# A minibinder against a GDSL-like lipase/acylhydrolase

The starting design was a 70-residue helical minibinder, set against a GDSL-like lipase/acylhydrolase from Bacillota. All structures and effects here were predicted, and none was measured.

Target sequence: MESGASVNNDCEVRSVRIESVSIWGDSIGKGIVYDEERSRYAICRDNYALRLRQIGFPVENHSMMGFTVCQAIERLDERDMRPGGVAAIEFGGNDCDLDWKAVSESPDVYHEARTPLNVFKDTLASMVKRVQAFDMRPVLVVPPPIDAEKYFLWISKNLNPKAILKYLGDVHHIYRWQERYALAVAEIGSRLNCTVINLRDAFLAARDFKSLLCVDGIHPSGKGHELIWREVNALIAAAAMQ

Starting binder sequence: MESDYPPSPLRGFNIDPALLELFLRLINSVDDEDFDDYDELFDILNEGRSGGPESQASMSRKLEEFERRR

Structure prediction before any mutation:
């Protein structure tokens, strides 16, 4: 006999309806991958934005190769807002980066990231609030980890690696530096009650997360893009069951 | 104003900042599913990778041709 207590059948949870997906990001959102056979970059044709479109979502991808969150918010256009839609926001990788040529030439002076960390936090929070003001649901993407050793080799090709290493103290400072921005994304997501896709956690859960990255140490490989899609698809499945 | 600082996929390249800025403007204007255009632009970038004046002149000419064709 069913209990006299109020049961969930009468309070059935409605599925969250996702009417559209708008993506504001950088080269990860754009689907950049390194094609080793051709020794150059390409678009991963199985990137998550294209996969979303293939399964029937209206997708508007505003990701720009090389963008910081500051460049994105400056260009945010009210005409691109889609009330009732998801706003996926993915930044940090370019924001945390240094001018490695300048570091190589002058390792004994301070070099600021493209977006200072406090500015990154404030601007990311502002972007979240902007999309919320248009009745969009923000989804913050915590960037995946990097392979600091590969990235160091990549940036040093035509520079002075000893000078760069002198500035860093150790090559893994690159990893720890980027981690501060990833943690900031997660903190902002928690503080503003956003859905978060934590790619850092997802990549680090793999036994060999470095295989999920390209030879440059910073862009997802084809396998990395597949993992990103699995995380996005899992979120869609979870939202449909609610 | 665009910065001289190259984005992550362009690090390790010794290419004139003005050429990198043009490349970024063009590749960021390509529609998501125009894969041939992406492939062409990335091939052009890769030709300029060495940073020599002849390779950069070739890159500059090809980027301008791409822009005109659009």
């Amino acid at each position: 006999m069913e209990s006299g207590a109020s049961v969930n059948n009468d309070c059935e949870v409605r599925s969250v309806r996702i009417e559209s997906v708008s993506i504001w990001g950088d080269s990860i959102g754009k689907g950049i991958v390194y094609d080793e056979e051709r020794s150059r970059y390409a678009i991963c044709r199985d990137n998550y934005a294209l996969r979303l479109r293939q399964i029937g979502f209206p997708v508007e991808n505003h990701s720009m190769m090389g963008f910081t969150v500051c460049q994105a918010i400056e260009r945010l256009d009210e005409r691109d807002m889609r009330p009732g839609g998801v706003a996926a926001i993915e930044f940090g990788g370019n924001d945390c980066d240094l001018d490695w040529k300048a570091v190589s030439e002058s390792p004994d002076v301070y070099h600021e990231a493209r977006t200072p960390l406090n500015v990154f936090k404030d601007t990311l929070a502002s972007m979240v609030k902007r999309v919320q003001a248009f009745d969009m649901r923000p989804v913050l993407v915590v960037p995946p980890p990097i392979d600091a050793e590969k990235y160091f080799l990549w940036i040093s090709k035509n520079l002075n690696p000893k000078a760069i290493l002198k500035y860093l103290g150790d090559v893994h400072h690159i990893y720890r530096w980027q981690e501060r921005y990833a943690l900031a994304v997660a903190e902002i997501g928690s503080r503003l009650n956003c859905t978060v896709i934590n790619l850092r956690d997802a990549f680090l859960a793999a036994r060999d997360f470095k295989s999920l990255l390209c030879v440059d140490g910073i862009h997802p490989s084809g396998k990395g893009h597949e993992l990103i899609w699995r995380e996005v698809n899992a979120l869609i499945a979870a939202a449909a069951m609610q | 104003m665009e910065s001289d600082y190259p984005p992550s996929p362009l690090r390790g390249f010794n290419i004139d900042p003005a050429l990198l800025e043009l490349f970024l403007r063009l590749i960021n204007s390509v529609d998501d599913e125009d894969f041939d255009d992406y492939d062409e632009l990335f091939d052009i970038l890769n030709e300029g990778r060495s940073g020599g004046p002849e390779s950069q002149a070739s890159m500059s000419r090809k980027l301008e041709e791409f822009e005109r064709r659009r």

Helix 1 of the binder lay between the target's Tyr41 and Asp97, while helix 2 rested on target Met64 and Met65. Helix 3 combined aromatic packing around target Ile43 with salt bridges to target Arg40 and Arg45. In each round, a script mutated the incumbent, the best design so far. Mutated residues always belong to the binder.

## Helix 1 and the contacts of helices 2 and 3

Round 1 made Pro9→Phe/Phe13→Tyr in helix 1. Pro9 had packed against target Tyr41, Met65 and His219, with a backbone hydrogen bond to Tyr41, while Phe13 only grazed target Asn158. Relative to the starting design, the pair was predicted to bind better, and it became the incumbent.

Phe9 kept that packing, reached target Ile218 and now made its backbone hydrogen bond to target Trp154. Tyr13 settled against target Tyr41. Fuller coverage of this largely hydrophobic patch probably helped, despite a lost salt bridge from binder Arg11 to target Asp97, but neither mutation can be credited alone.

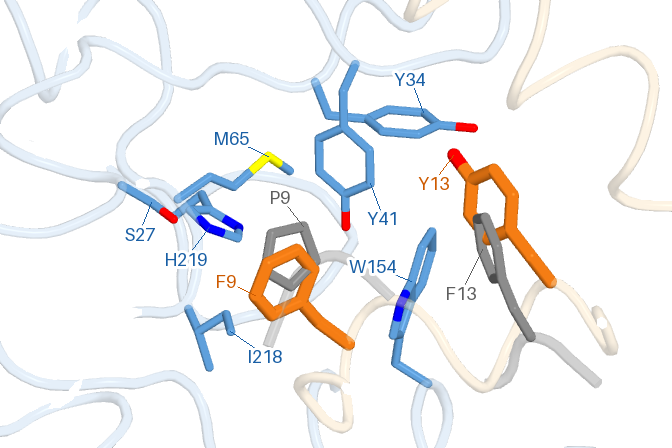
Pro9→Phe/Phe13→Tyr near target Tyr41, Met65, Trp154, Ile218 and His219, with old side chains gray, new ones orange and target residues blue. In every panel, a dashed line is a polar contact in that particular model; the text counts only contacts that most of the models share.

Round 2 tried Asn46→Ala/Ser58→Ala. Asn46, in helix 3, leaned on target Arg40, and Ser58, in helix 4, had no lasting contact. These mutations left predicted binding about as it was, and the incumbent stayed. Ala46 still reached Arg40, suggesting that a methyl group sufficed.

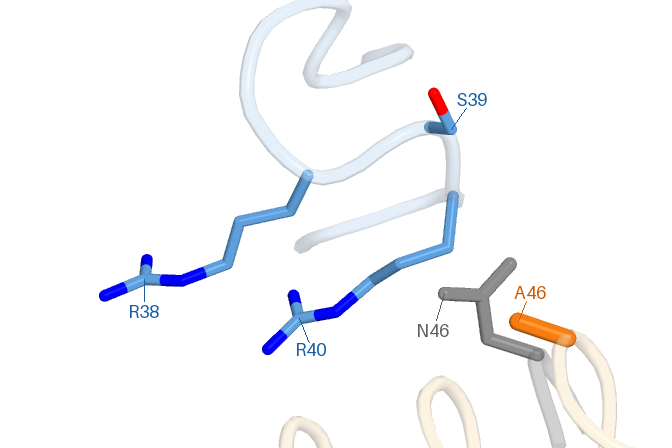
Asn46→Ala beside target Arg38, Ser39 and Arg40.

Round 3 combined Phe9→Val/Asn28→Ser. Phe9 occupied the hydrophobic patch, while Asn28, in helix 2, packed against target Met64 and Met65 and hydrogen-bonded to the Met65 backbone. Introducing the pair left computed affinity essentially unchanged, so it was not kept. Both new residues lost Met65, but Val9 added packing on target Trp154 and Asp216, and binder Leu10 moved onto target Tyr41 and Met65. Gains and losses may have balanced.

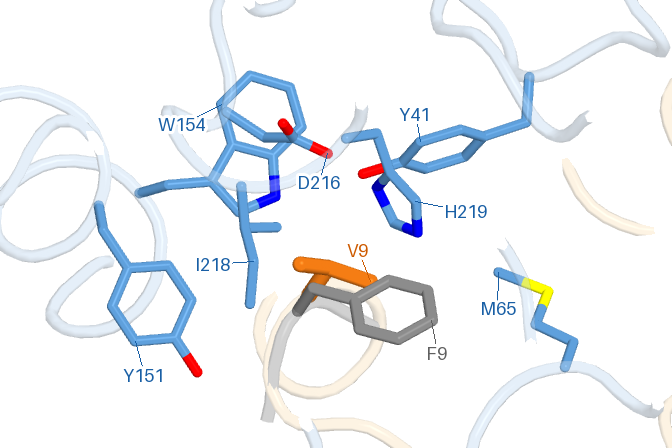
Phe9→Val among target Tyr41, Met65, Trp154, Asp216, Ile218 and His219.

Round 4 made Asn14→His/Asn28→Val, changing a loop residue that touched target Asn158 along with the contact to the two methionines. Relative to the incumbent, this design was expected to bind worse and was dropped. His14 gained a hydrogen bond to Asn158, but Val28 held only target Met64, and binder Leu24 lost target Met65. Poorer coverage of Met65 may have contributed, although Ser28 had lost the same hydrogen bond without a net penalty, and His14 could also be responsible.

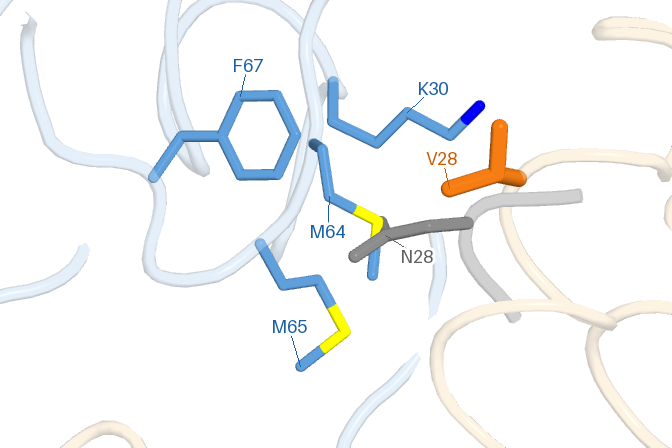
Asn28→Val near target Lys30, Met64, Met65 and Phe67.

Round 5 tested Gly12→Ala in helix 1, where glycine scarcely reached target Trp154 and Asn158. This single mutation strengthened predicted binding and gave a new incumbent. Ala12 packed against Trp154 and made a backbone hydrogen bond to Asn158. Binder Tyr13 also met Trp154, and Leu10 met target Met65, while Tyr5 loosened from the target. The methyl group probably filled a small gap, and alanine's greater preference for helices may have steadied this segment.

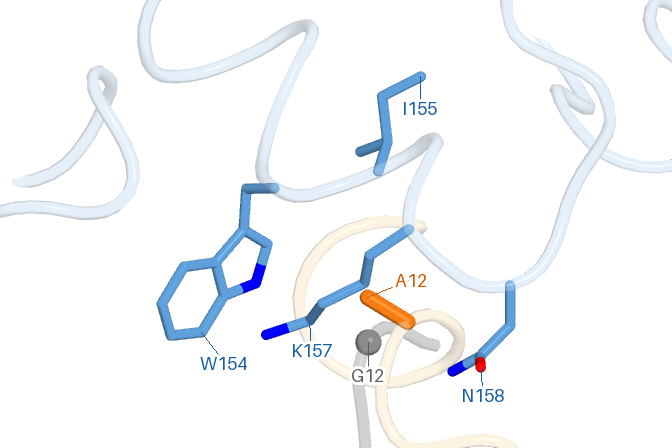
Gly12→Ala beside target Trp154, Ile155, Lys157 and Asn158.

## The N-terminal loop and the arginine patch

Round 6 made Asp4→Ala at a loop position with no persistent target contact. Introducing it had little effect on modelled affinity, and it was set aside. Ala4 also stayed clear of the target, so the charge there seemed dispensable.

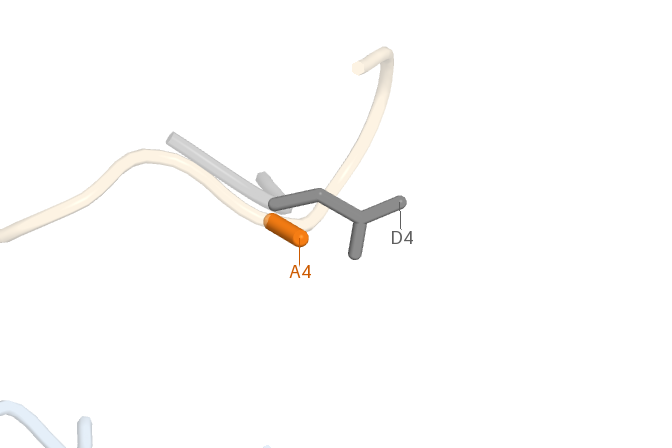
Asp4→Ala, with no target residue close enough to draw.

Round 7 tried Tyr5→Glu, replacing a ring that only brushed target Arg114. The variant was predicted to bind about as well as the incumbent, which remained. Glu5 made a backbone hydrogen bond to Arg114 but brought negative charge close to target Asp99, and these effects may have cancelled.

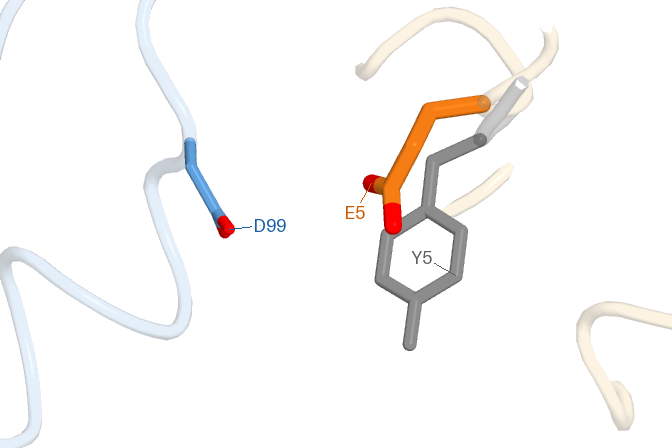
Tyr5→Glu near target Asp99.

Round 8 paired Tyr5→Asp/Asp39→Trp. Tyr5 was marginal, whereas Asp39, in helix 3, formed salt bridges with target Arg40 and Arg45. These mutations greatly weakened predicted binding and were discarded.

The binder shifted its pose. Trp39 packed on target Arg40, Tyr41 and Met65, binder Tyr13 lost Tyr41, and Asp5 sat near the like-charged target Asp99. Since Glu5 had been tolerated, the likelier cause was replacing a carboxylate matched to the arginines with a bulky neutral ring, though Trp39 was never tested alone.

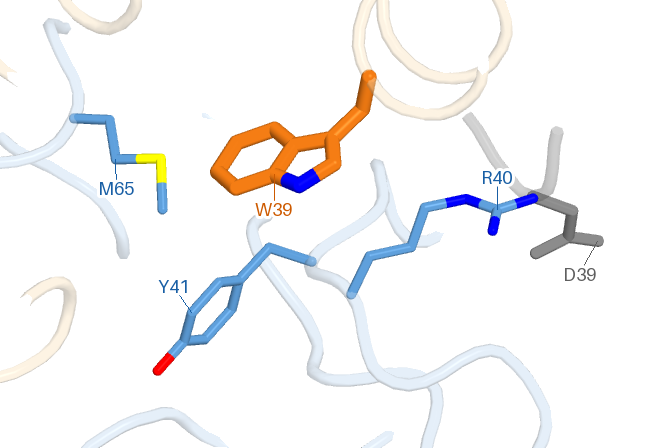
Asp39→Trp near target Arg40, Tyr41 and Met65, with the old binder laid onto the new pose.

## Peripheral loops and helix 1

Round 9 made Val30→Thr/Arg70→Met. Val30, in the loop after helix 2, barely reached target Lys30, and the C-terminal Arg70 had no stable contact. Introducing the pair sharply decreased computed affinity, so the incumbent stood. Both positions remained as peripheral as before, and the contacts do not explain the loss.

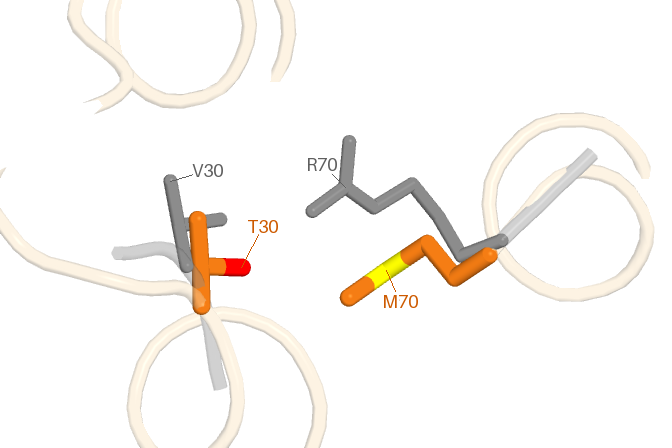
Val30→Thr/Arg70→Met, with no target residue close enough to draw.

Round 10 combined Ser8→Gly/Asn46→Ala. Ser8, in helix 1, hydrogen-bonded to target Asp97 and the backbone of target Leu98, while Asn46 touched target Arg40. Relative to the incumbent, predicted binding was about the same, and neither mutation was kept. Gly8 retained the backbone hydrogen bond to Asp97, and Ala46 retained Arg40. The serine hydroxyl apparently added little, or new packing by binder Tyr5 and Arg11 compensated.

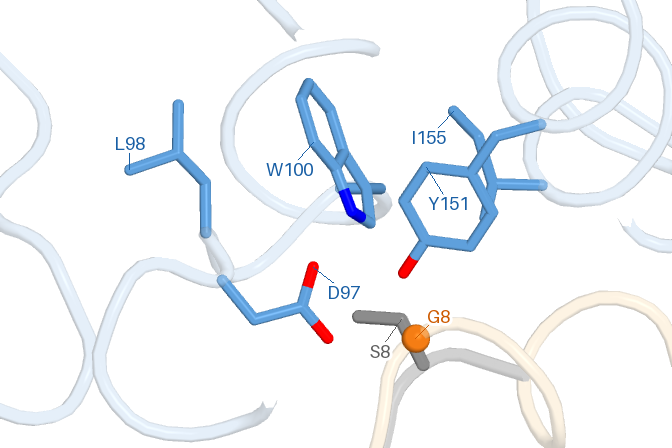
Ser8→Gly near target Asp97, Leu98 and Trp100.

Round 11 tested Phe9→Ile, replacing the ring that lay against target Tyr41, Met65, Ile218 and His219. The mutation left expected binding much as it was, so Phe9 stayed. Ile9 gave up Met65, added target Tyr151, Trp154 and Asp216, and kept the backbone hydrogen bond to Trp154. Together with Val9, this suggested that the patch accepted branched hydrophobic side chains as readily as an aromatic one.

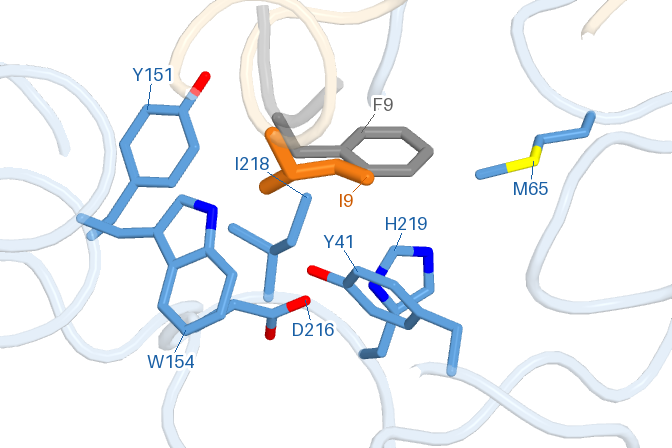
Phe9→Ile among target Tyr41, Met65, Tyr151, Trp154, Ile218 and His219.

## Positions on helices 4 and 2

Round 12 made Ser60→Ala in helix 4, where serine had no regular contact with the target. Introducing it left modelled affinity about level, and it was not adopted. Ala60 made no contact either, unlike the alanine that had packed at position 12.

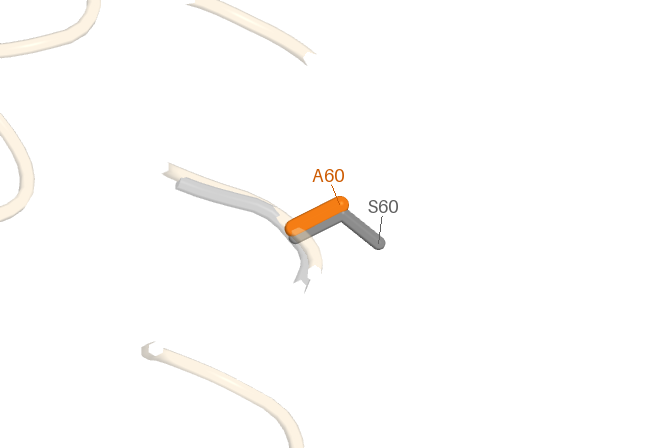
Ser60→Ala, with no target residue close enough to draw.

Round 13 tried Leu20→Ile/Glu21→Arg, both in helix 2 and neither steadily touching the target. The variant was predicted to bind much like the incumbent, which was retained. The new residues also lay outside the interface, probably explaining why even a charge reversal mattered little.

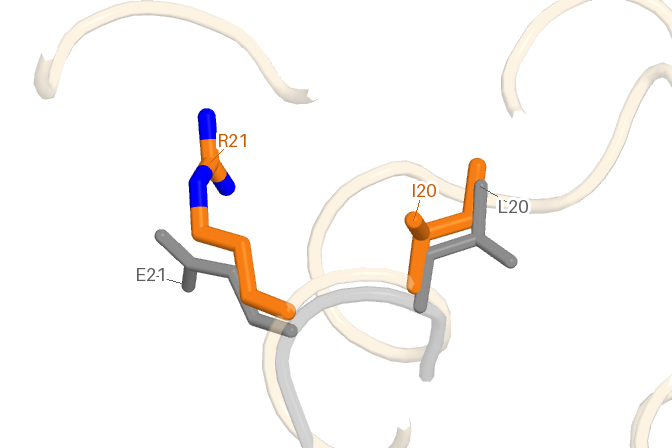
Leu20→Ile/Glu21→Arg, with no target residue close enough to draw.

## Polar contacts around the rim

Round 14 made Glu2→Asp/Ser8→Gly, altering a loop residue free of the target and the serine bonded to target Asp97 and Leu98. The pair left predicted binding about unchanged and was not carried forward. Asp2 remained free, while Gly8 again kept its backbone bond to Asp97. Binder Tyr5 gained contacts with target Leu98, Asp99 and Arg114, possibly offsetting the missing hydroxyl.

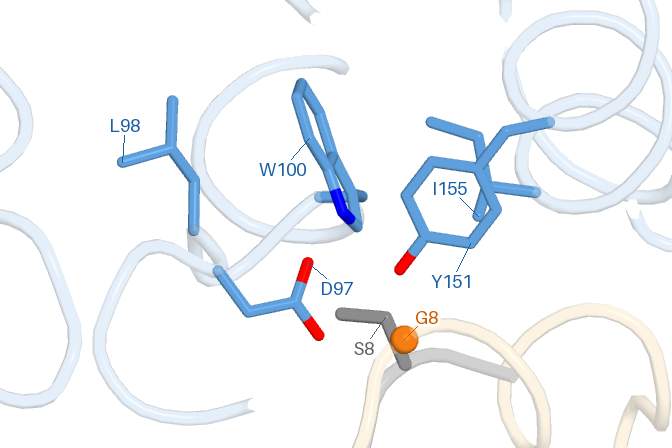
Ser8→Gly beside target Asp97, Leu98 and Trp100.

Round 15 tested Asn46→Ala alone, at the contact with target Arg40. Introducing it made no clear difference to computed affinity, so Asn46 stayed. Alanine preserved the packing, supporting the inference that the amide was unnecessary.

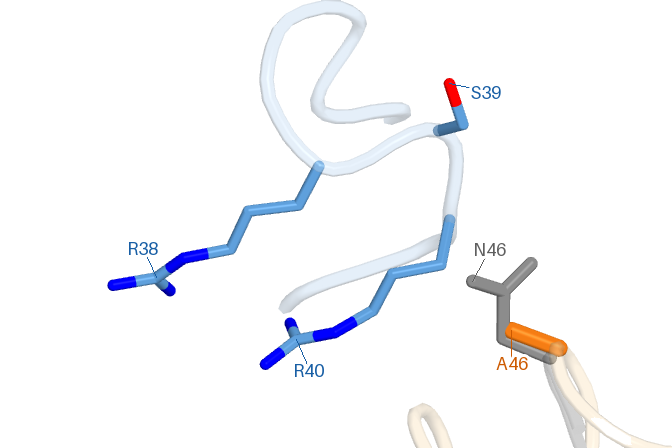
Asn46→Ala near target Arg38, Ser39 and Arg40.

Round 16 made Glu33→Asp in the loop before helix 3. Glu33 had packed on target Leu50 and formed a salt bridge with target Arg53. Relative to the incumbent, the variant was expected to bind about equally well, and it was not kept. The shorter Asp33 lost both contacts. They may have been worth little because neighboring binder Asp32 also paired with Arg53.

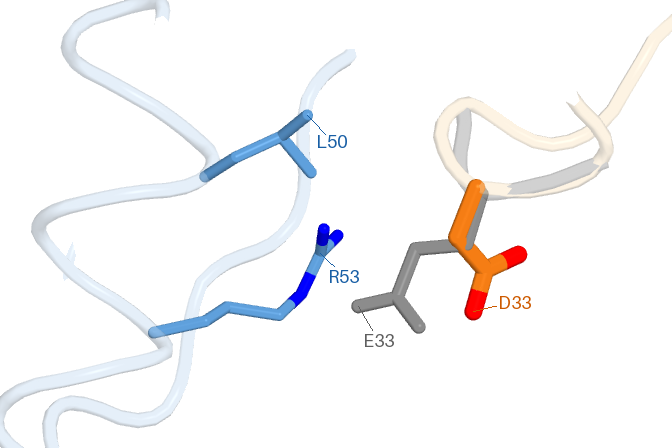
Glu33→Asp near target Leu50 and Arg53.

## The interface as a whole

The best design was the round 5 incumbent, carrying Pro9→Phe/Gly12→Ala/Phe13→Tyr. It was predicted to bind better than the start, with a confidently modelled interface.

Final binder sequence: MESDYPPSFLRAYNIDPALLELFLRLINSVDDEDFDDYDELFDILNEGRSGGPESQASMSRKLEEFERRR

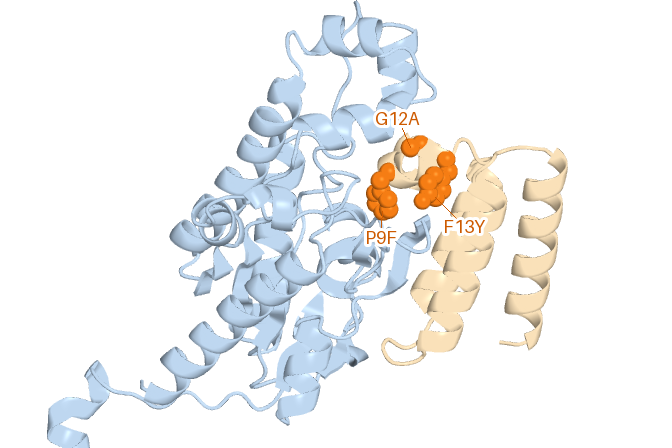
The final complex, with the target pale blue, the binder pale orange and the side chains that differ from the start as orange spheres.

The predictions favored a helix 1 fitted closely to target Tyr41, Trp154, Ile218 and His219. That meant a hydrophobic residue at binder position 9 (Phe, Ile or Val), alanine rather than glycine at 12, and tyrosine at 13, though the tyrosine was never tested alone.

They also favored keeping an acidic Asp39 facing target Arg40 and Arg45, and keeping target Met65 covered by binder Phe23, Leu24 and Asn28. Binder Phe35, Tyr38 and Phe42 supplied aromatic packing around target Ile43, but were never varied. Positions 8, 33 and 46 tolerated smaller side chains.

The combinations to avoid, according to the predictions, were Tyr5→Asp/Asp39→Trp, the unexplained Val30→Thr/Arg70→Met and, less severely, Asn14→His/Asn28→Val.